Editing a nanobody against a conjugative transposon protein

The binder covers a patch of strands and loops on a conjugative transposon protein from Bacillota. Tyrosines and isoleucines lie along the strands, while the loops carry several acidic side chains and an arginine.

The target sequence, which may be one domain of the protein: MELKYVVPNMEKTFGNLEYAGEGNIEQRRVNGRNTILSRSYNLYSDIQRADDIIVILPVEAGEKHFEVEKRVKLINSRITAEGYKIGNRGFTNYILHADDMIEA

The starting nanobody: QVQLVETGGGLVQPGGSLRLSCTASGFTFSNHMMHWVRQAPGKGLEWLSGIRPSGKRTFYADSVKGRFTISRDNAKNTLYLQMNSLQPDDTAVYFCAKKDRRSYRPGDFYWGQGTQVTVSS

Modelled complex:
């Protein structure tokens, strides 16, 4: 079975989210110009206490600027899975996407 | 280059106290949540505590809650762990850690070389 994505229960999975800073910008070169495809941001979770959470937003969400530790929420969140290997061992990344991020 | 250096370990008797320090460089310390983890002999890594960039919110594993206190001094780029009521089960190498934000992989952290804490009679 292959899943395109799952829709998480955000409150049970992440609880309260806080802004933690800008992440990476994904770009692709088209006709000699760089086109922004997505922007990522770092978040803190009350439940995922031992990790930073990365969320990917589409370009349509615009640039996000918040103070660090500002309470935020995600609009239409979903999780995709991506496999990778270290040596002969297979692992899975879980990648968080949303349509938008706003003040909570 | 991210660099984390733990100090303050040593030999203590059961019931004793130690204060660990972690000096950070190569990143903007005040923008990152920081963590303490430990590894007991023959065991895996155990997350102990975390602290928000501002220092206003702290989190503890049940195994150390009430005995350990995490703190930070952002002006000195330094993270602390005050450890009280130490018991032989607290014997481990202690590391400070920060998340590698360039990685989606769970558990991708920078850590230092660690500092040994030994609790023994």
């Amino acid at each position: 079975m292959e899943l395109k994505y799952v829709v998480p229960n955000m409150e049970k999975t992440f609880g309260n989210l806080e802004y933690a800073g800008e992440g990476n910008i994904e770009q692709r070169r088209v006709n000699g110009r760089n086109t922004i495809l997505s922007r990522s941001y770092n978040l803190y979770s009350d439940i995922q206490r031992a990790d930073d959470i990365i969320v990917i937003l589409p370009v349509e969400a615009g640039e996000k600027h918040f103070e660090v530790e500002k309470r935020v929420k995600l609009i239409n969140s979903r999780i995709t899975a991506e496999g990778y290997k270290i040596g002969n061992r297979g692992f899975t990344n879980y990648i968080l996407h949303a349509d938008d991020m706003i003040e909570a | 280059q991210v660099q984390l250096v733990e100090t303050g370990g040593g030999l203590v008797q059961p019931g004793g106290s130690l204060r660990l320090s972690c000096t950070a460089s190569g990143f903007t310390f005040s923008n990152h949540m920081m963590h303490w983890v430990r590894q007991a002999p023959g065991k895996g890594l155990e997350w102990l505590s975390g602290i928000r960039p501002s220092g206003k919110r702290t989190f503890y594993a049940d195994s150390v809650k009430g005995r350990f206190t995490i703190s930070r001094d952002n002006a000195k780029n330094t993270l602390y762990l005050q450890m009280n009521s130490l018991q032989p089960d607290d014997t481990a190498v202690y590391f400070c850690a920060k998340k590698d934000r360039r990685s989606y992989r769970p558990g991708d952290f920078y850590w230092g070389q660690g500092t040994q804490v030994t609790v023994s009679s």

All structures and outcomes here are computed predictions, untested by experiment. Numbering runs sequentially along each chain and follows no antibody scheme. Every edit is made to the binder, usually in its recognition loops, CDR1 to CDR3. Each variant is compared with the parent sequence, the best design so far.

In CDR2, binder Arg52 forms a salt bridge with target Glu18 and rests against Tyr44 and Glu69, while binder Phe59 lies on target Arg49. Does R52Q/F59W tend to improve or spoil binding?

Result: It spoils predicted binding severely, and no reliable bound arrangement emerges. Glutamine gives up the charge that pairs with Glu18, and tryptophan may crowd Arg49; either could be responsible.

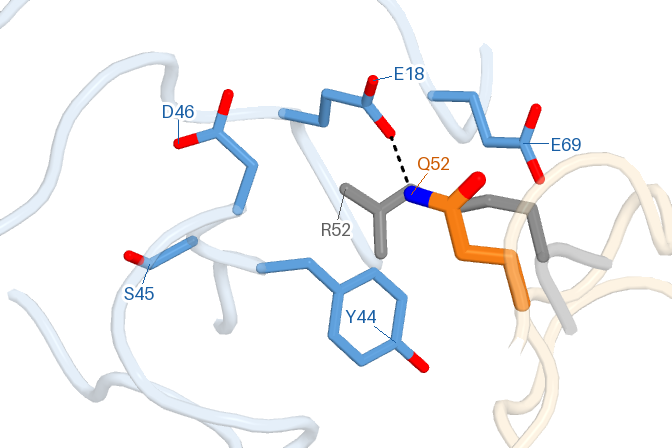
R52Q near target Glu18, Tyr44 and Glu69, with the old side chain gray, the new one orange and target residues blue. Each close-up shows one of several predicted models, with close polar atoms joined by dashes; the description keeps to bonds found in a majority of the models.

Binder Ser54 in CDR2 hydrogen-bonds to target Glu69 through both backbone and side chain. Binder Tyr104 in CDR3 sits against target Ile54, Ile56 and Ile95. S54Y/Y104F would impair recognition of the target: true?

Result: True, predicted recognition is greatly impaired, and the binder's placement becomes uncertain. Replacing a small hydrogen-bonding residue with a ring may matter, as may removing the hydroxyl of Tyr104.

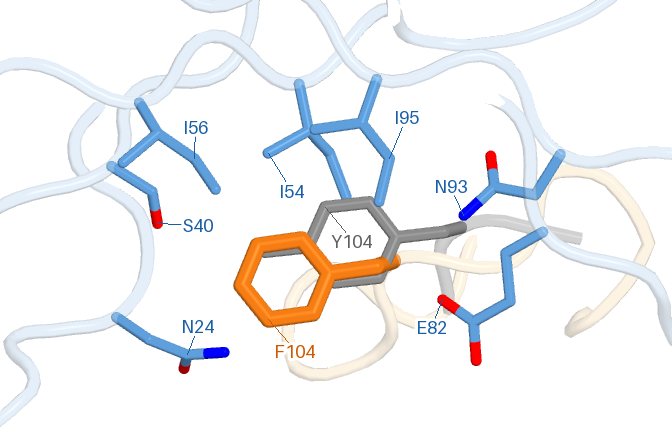
Y104F among target Ile54, Ile56, Glu82 and Ile95.

Binder His35 in CDR1 touches target Ala50, and binder Pro53 in CDR2 nestles against target Tyr44, Val68 and Glu69. Does H35D/P53M reduce affinity?

Result: Yes, predicted affinity drops sharply, with no dependable model of the complex. Aspartate brings negative charge toward an acidic target loop, and losing proline may loosen CDR2.

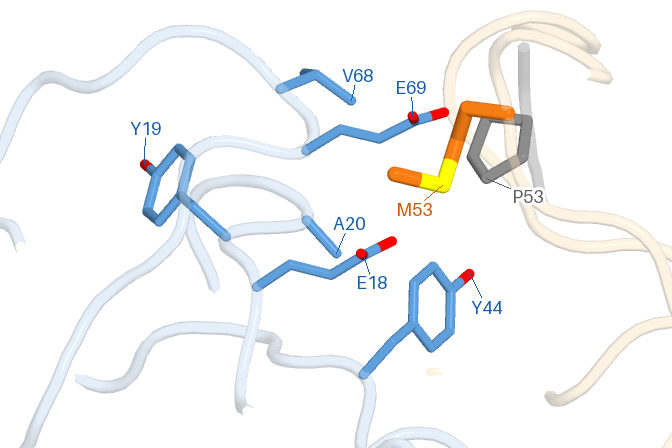
P53M beside target Tyr44, Val68 and Glu69.

R52P/R105Q replaces binder Arg52, the partner of target Glu18, and binder Arg105 in CDR3, which leans on target Tyr84. Is this likely to help or harm binding?

Result: It is predicted to do great harm, leaving the binding mode unresolved. Proline cannot make the salt bridge and may distort the backbone, though the second edit could contribute.

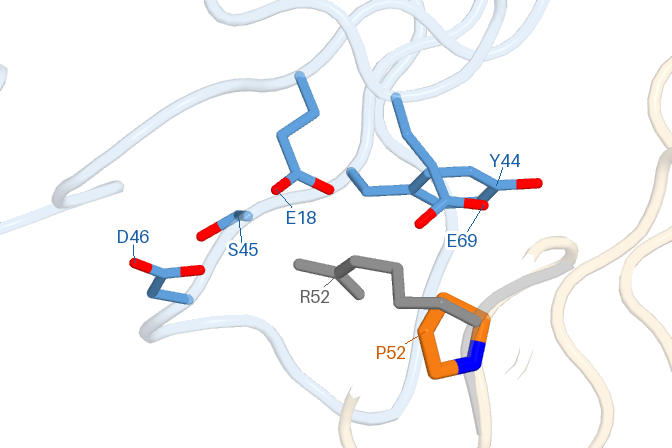
R52P laid onto the parent's pose, near target Glu18, Tyr44 and Glu69.

Binder Asn31 in CDR1 only grazes target Ala20 and Tyr44, and binder Arg105 contacts target Tyr84. Is it true that N31V/R105F would impair recognition?

Result: Not true; predicted recognition stays about steady, and the starting design remains the parent sequence. The Val31 backbone hydrogen-bonds to target Tyr44. Phe105 meets target Asp51 and Tyr94, bonding backbone to backbone with the latter, while binder Tyr104 leaves target Ile56. Gains and losses may cancel.

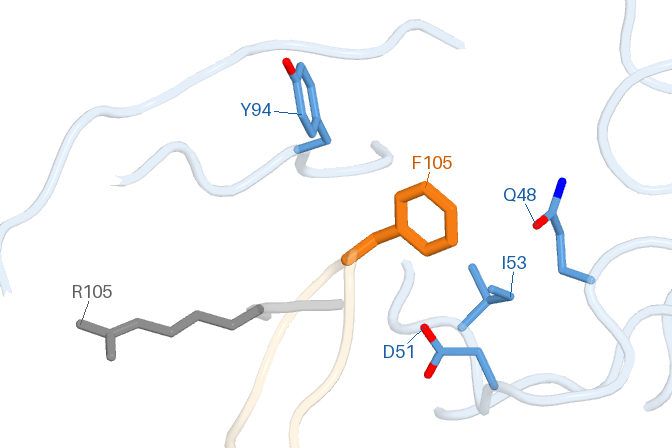
R105F near target Asp51 and Tyr94, with the old binder laid onto the new pose.

Binder Ser54 hydrogen-bonds to target Glu69, and binder Gly107 in CDR3 just brushes target Asp51. Does S54K/G107N lower affinity?

Result: Yes, computed affinity falls. Lys54 keeps the backbone bond to Glu69, lies against it and bonds to the backbone of target Val68, but forms no salt bridge. Asn107 remains marginal, and binder Arg52 loses its contact with Glu69. The missing serine hydroxyl may explain the decline.

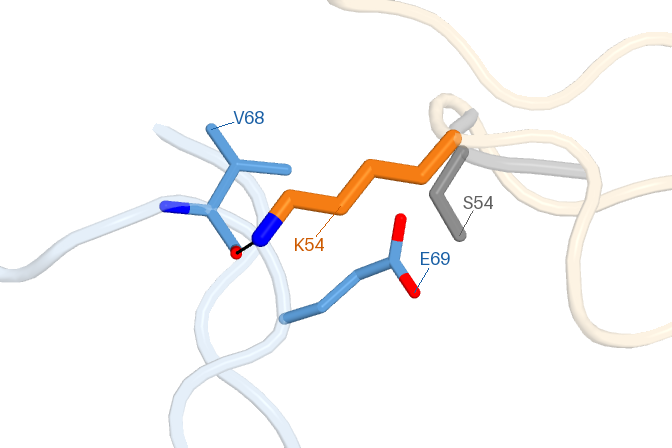
S54K beside target Val68 and Glu69.

In CDR3, binder Lys99 lies against target Asp51 and Asp52, forming a salt bridge with Asp51, while binder Arg102 has no lasting contact. Does K99R/R102G tend to improve or spoil binding?

Result: It improves predicted binding, and this variant becomes the parent sequence. Arg99 keeps the salt bridge and adds a hydrogen bond to the backbone of target Ala50. The Gly102 backbone bonds to target Asn24. Binder Arg105 gains target Asn93, although binder Tyr104 loses target Ile54. Arginine's extra hydrogen-bond donors and glycine's flexibility could each help CDR3 fit.

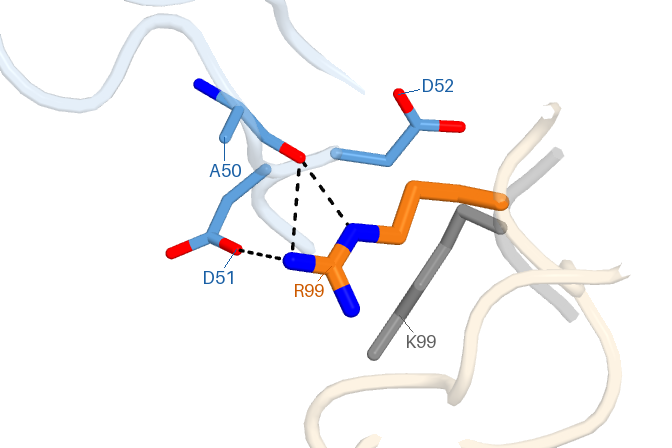
K99R beside target Ala50, Asp51 and Asp52.

S54G/R99K removes the binder side chain that bonds to target Glu69 and restores lysine where arginine meets target Ala50, Asp51 and Asp52. This would impair recognition: true?

Result: True, modelled recognition is far poorer, and the binder finds no convincing position. Both edits remove hydrogen-bonding groups. Since the starting design accommodates Lys99, glycine at 54, or the combination, is suspect.

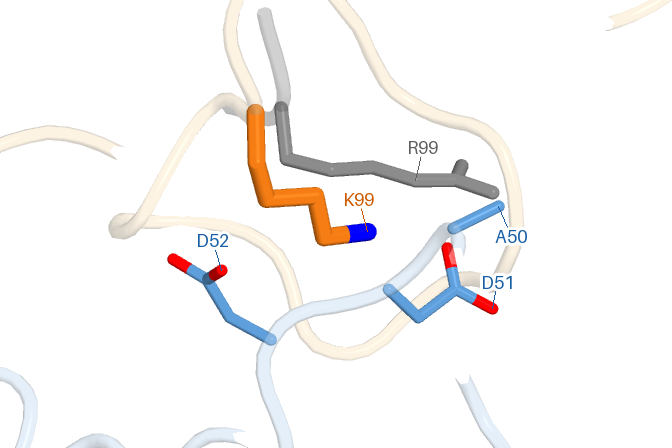
R99K near target Ala50, Asp51 and Asp52.

Binder Arg52 pairs with target Glu18, whereas binder Ser103 in CDR3 scarcely reaches target Asn24 and Ile54. Does R52N/S103F reduce affinity?

Result: Yes, expected affinity falls steeply, and no trustworthy complex forms. Phenylalanine may be too bulky here, but every replacement of Arg52 has fared similarly, suggesting that its reach and charge matter.

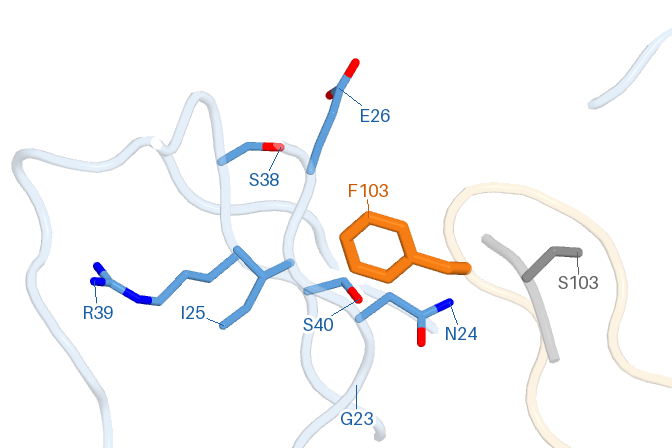
S103F laid onto the parent's pose, near target Asn24, Ile25 and Ser40.

Binder His35 rests on target Ala50, and binder Arg105 now touches target Tyr84 and Asn93. Would H35Q/R105N strengthen or weaken binding?

Result: It weakens predicted binding. Gln35 bonds to the Ala50 backbone, but Asn105 loses steady contact. The binder also loses the bonds from Arg99 to target Ala50 and from Gly102 to target Asn24, and the contact of Tyr104 with target Ile56. New bonds to target Ser45 and Asp51 apparently fail to compensate.

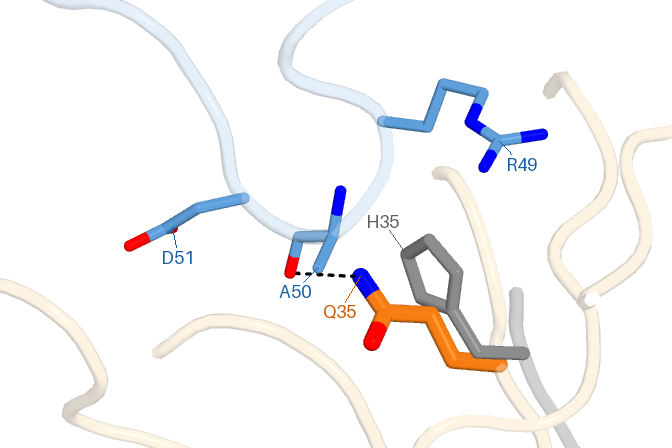
H35Q beside target Arg49, Ala50 and Asp51.

Binder Arg99 engages target Ala50, Asp51 and Asp52, and the backbone of binder Gly102 bonds to target Asn24. Is it true that R99K/G102K would impair recognition?

Result: True, predicted recognition suffers. Lys99 retains the Asp51 salt bridge without the Ala50 bond, and Lys102 only skims Asn24. Binder Tyr104 regains target Ile54 as binder Arg105 loses target Asn93. This largely undoes the contact changes of K99R/R102G, which probably explains the setback.

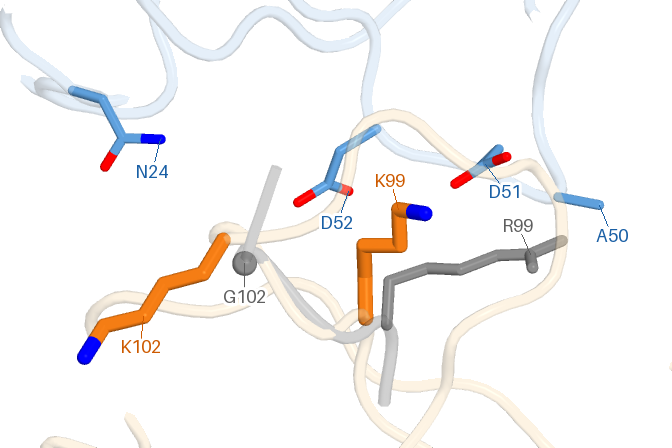
R99K/G102K with target Asn24, Ala50, Asp51 and Asp52.

Binder Phe59 lies across target Asp46 and Arg49, and binder Phe109 in CDR3 lightly touches target Ala50. Does F59L/F109Y lower affinity?

Result: Yes, it lowers modelled affinity. Leu59 reaches only Arg49. Tyr109 bonds to the Ala50 backbone while binder Arg99 stops doing so, and contacts with target Asn24 and Ile56 are lost. Leucine may cover too little surface, and tyrosine may merely displace an existing bond.

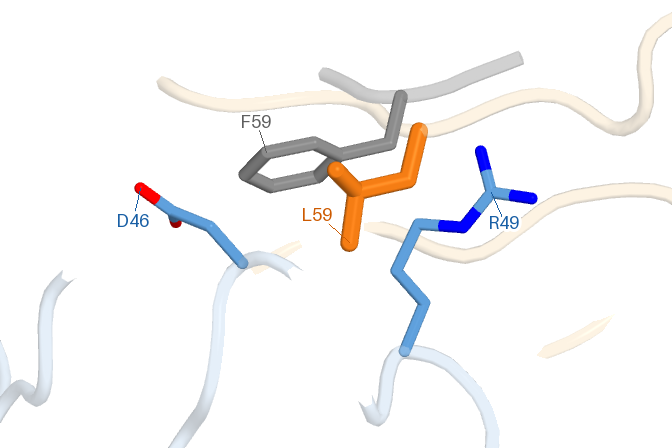
F59L beside target Asp46 and Arg49.

In the parent sequence, Tyr104 contacts target Ile56 and Ile95 and hydrogen-bonds to Glu82, while binder Arg99 holds the target loop around Asp51. Does R99K/Y104P tend to improve or spoil binding?

Result: It seems to do neither in the prediction, so the parent sequence stays. Lys99 keeps the salt bridge, Pro104 hardly reaches target Ile54 and Asn93, and the bonds to target Ala50 and Asn24 disappear. The contacts do not explain why these losses cost so little.

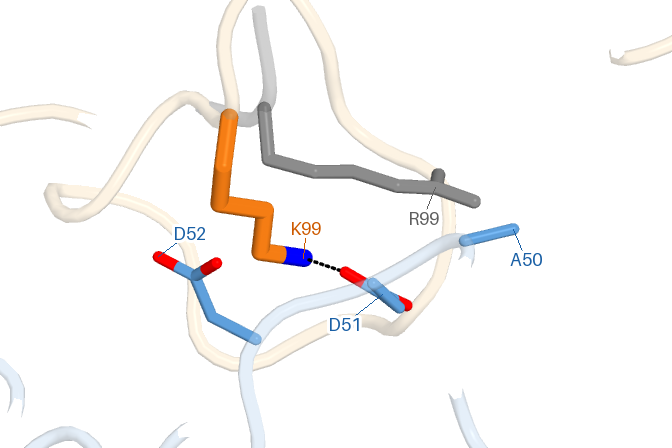
R99K alongside target Ala50, Asp51 and Asp52.

Neither binder Thr58 in CDR2 nor binder Asp100 in CDR3 touches the target consistently. T58I/D100V would impair recognition: true?

Result: Not true; predicted recognition improves, and both edits carry forward. Neither new residue makes steady contact, but binder Tyr104 trades target Ile56 for Ile54 and Asn93, and the backbone of binder Gly107 bonds to target Asp51. Binder Arg99 and Gly102 lose their bonds to target Ala50 and Asn24. The benefit is probably indirect, through loop shape or less negative charge near an acidic surface.

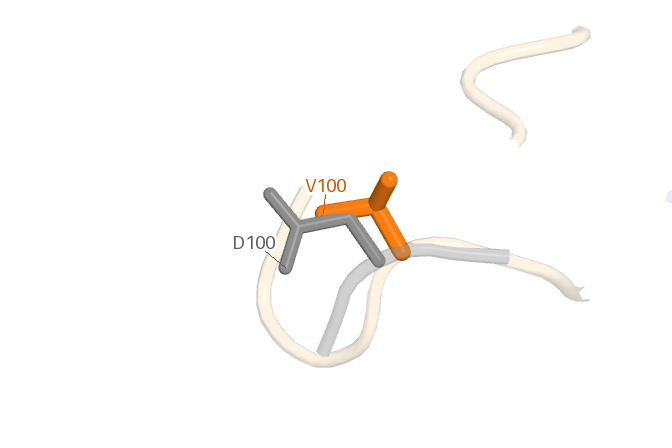
D100V, with no target residue close enough to be drawn.

Binder Arg57 in CDR2 forms a salt bridge with target Glu18, and binder Gly107 bonds through its backbone to target Asp51. Does R57K/G107L reduce affinity?

Result: No, it raises predicted affinity, giving a new parent sequence. Lys57 lies against Glu18 and forms salt bridges with both it and target Asp46. Leu107 gives up the backbone bond and only brushes the target, while binder Tyr104 gains target Tyr94. Lysine may fit better between the acids, although the edits are not tested separately.

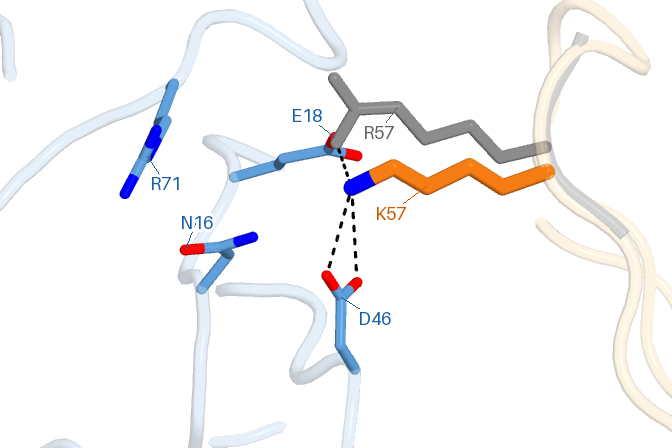
R57K near target Asn16, Glu18, Asp46 and Arg71.

Binder Ser54 hydrogen-bonds to target Glu69, and binder Arg99 pairs with target Asp51 and touches Asp52. Is S54Y/R99N likely to help or harm binding?

Result: It harms predicted binding and is not kept. Tyr54 rests on Glu69, preserving the backbone bond but not the side-chain one. Asn99 bonds to the backbone of target Ala50 but cannot form the salt bridge, and binder Tyr104 loses target Tyr94. Poorer pairing with the target's acids is a plausible cause.

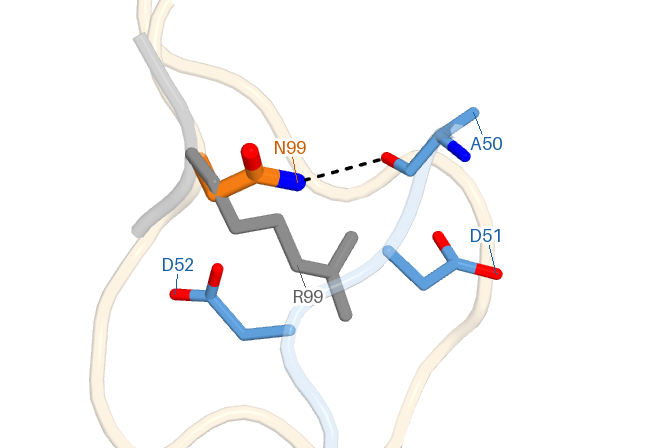
R99N beside target Ala50, Asp51 and Asp52.

The best design overall carries R57K/T58I/K99R/D100V/R102G/G107L. It has a confidently modelled interface and is predicted to bind far better than the start.

Its sequence: QVQLVETGGGLVQPGGSLRLSCTASGFTFSNHMMHWVRQAPGKGLEWLSGIRPSGKKIFYADSVKGRFTISRDNAKNTLYLQMNSLQPDDTAVYFCAKRVRGSYRPLDFYWGQGTQVTVSS

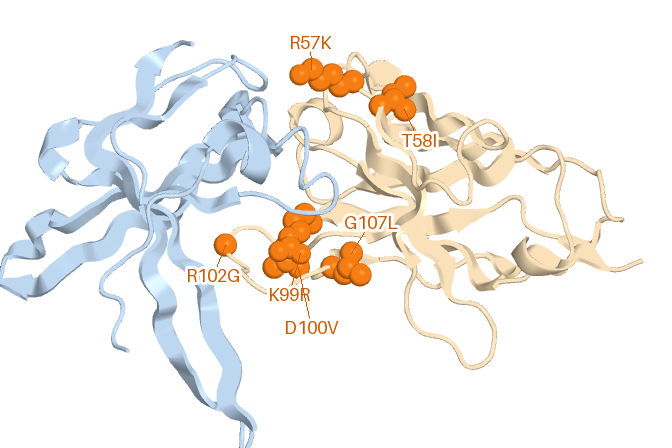
The final complex, with the target pale blue, the binder pale orange and side chains that differ from the start as orange spheres.

What does this target want from a binder? The predictions favor positive side chains placed against its acids: binder Arg52 and Lys57 at target Glu18 and Asp46, binder Arg99 at target Asp51, and the unedited binder Arg101 at target Asp52. Arginine generally fares better than lysine at 99, though one lysine variant holds level. A small hydrogen-bonding serine is favored at binder position 54, facing target Glu69.

Close packing completes the modelled interface. Binder Met33 and Pro53 cover target Tyr44, while binder His35, Trp47, Phe59 and Phe109 gather around target Arg49 and Ala50. Binder Tyr104 lies on the patch around target Ile54 and Ile95, though proline is tolerated there in one variant. Away from direct contact, the predictions favor the nonpolar pair Ile58 and Val100.

They disfavor variants that replace binder Arg52, Ser54, His35 or Phe59, or remove the charge at 99. Because every variant combines edits, these preferences for single positions remain inferences.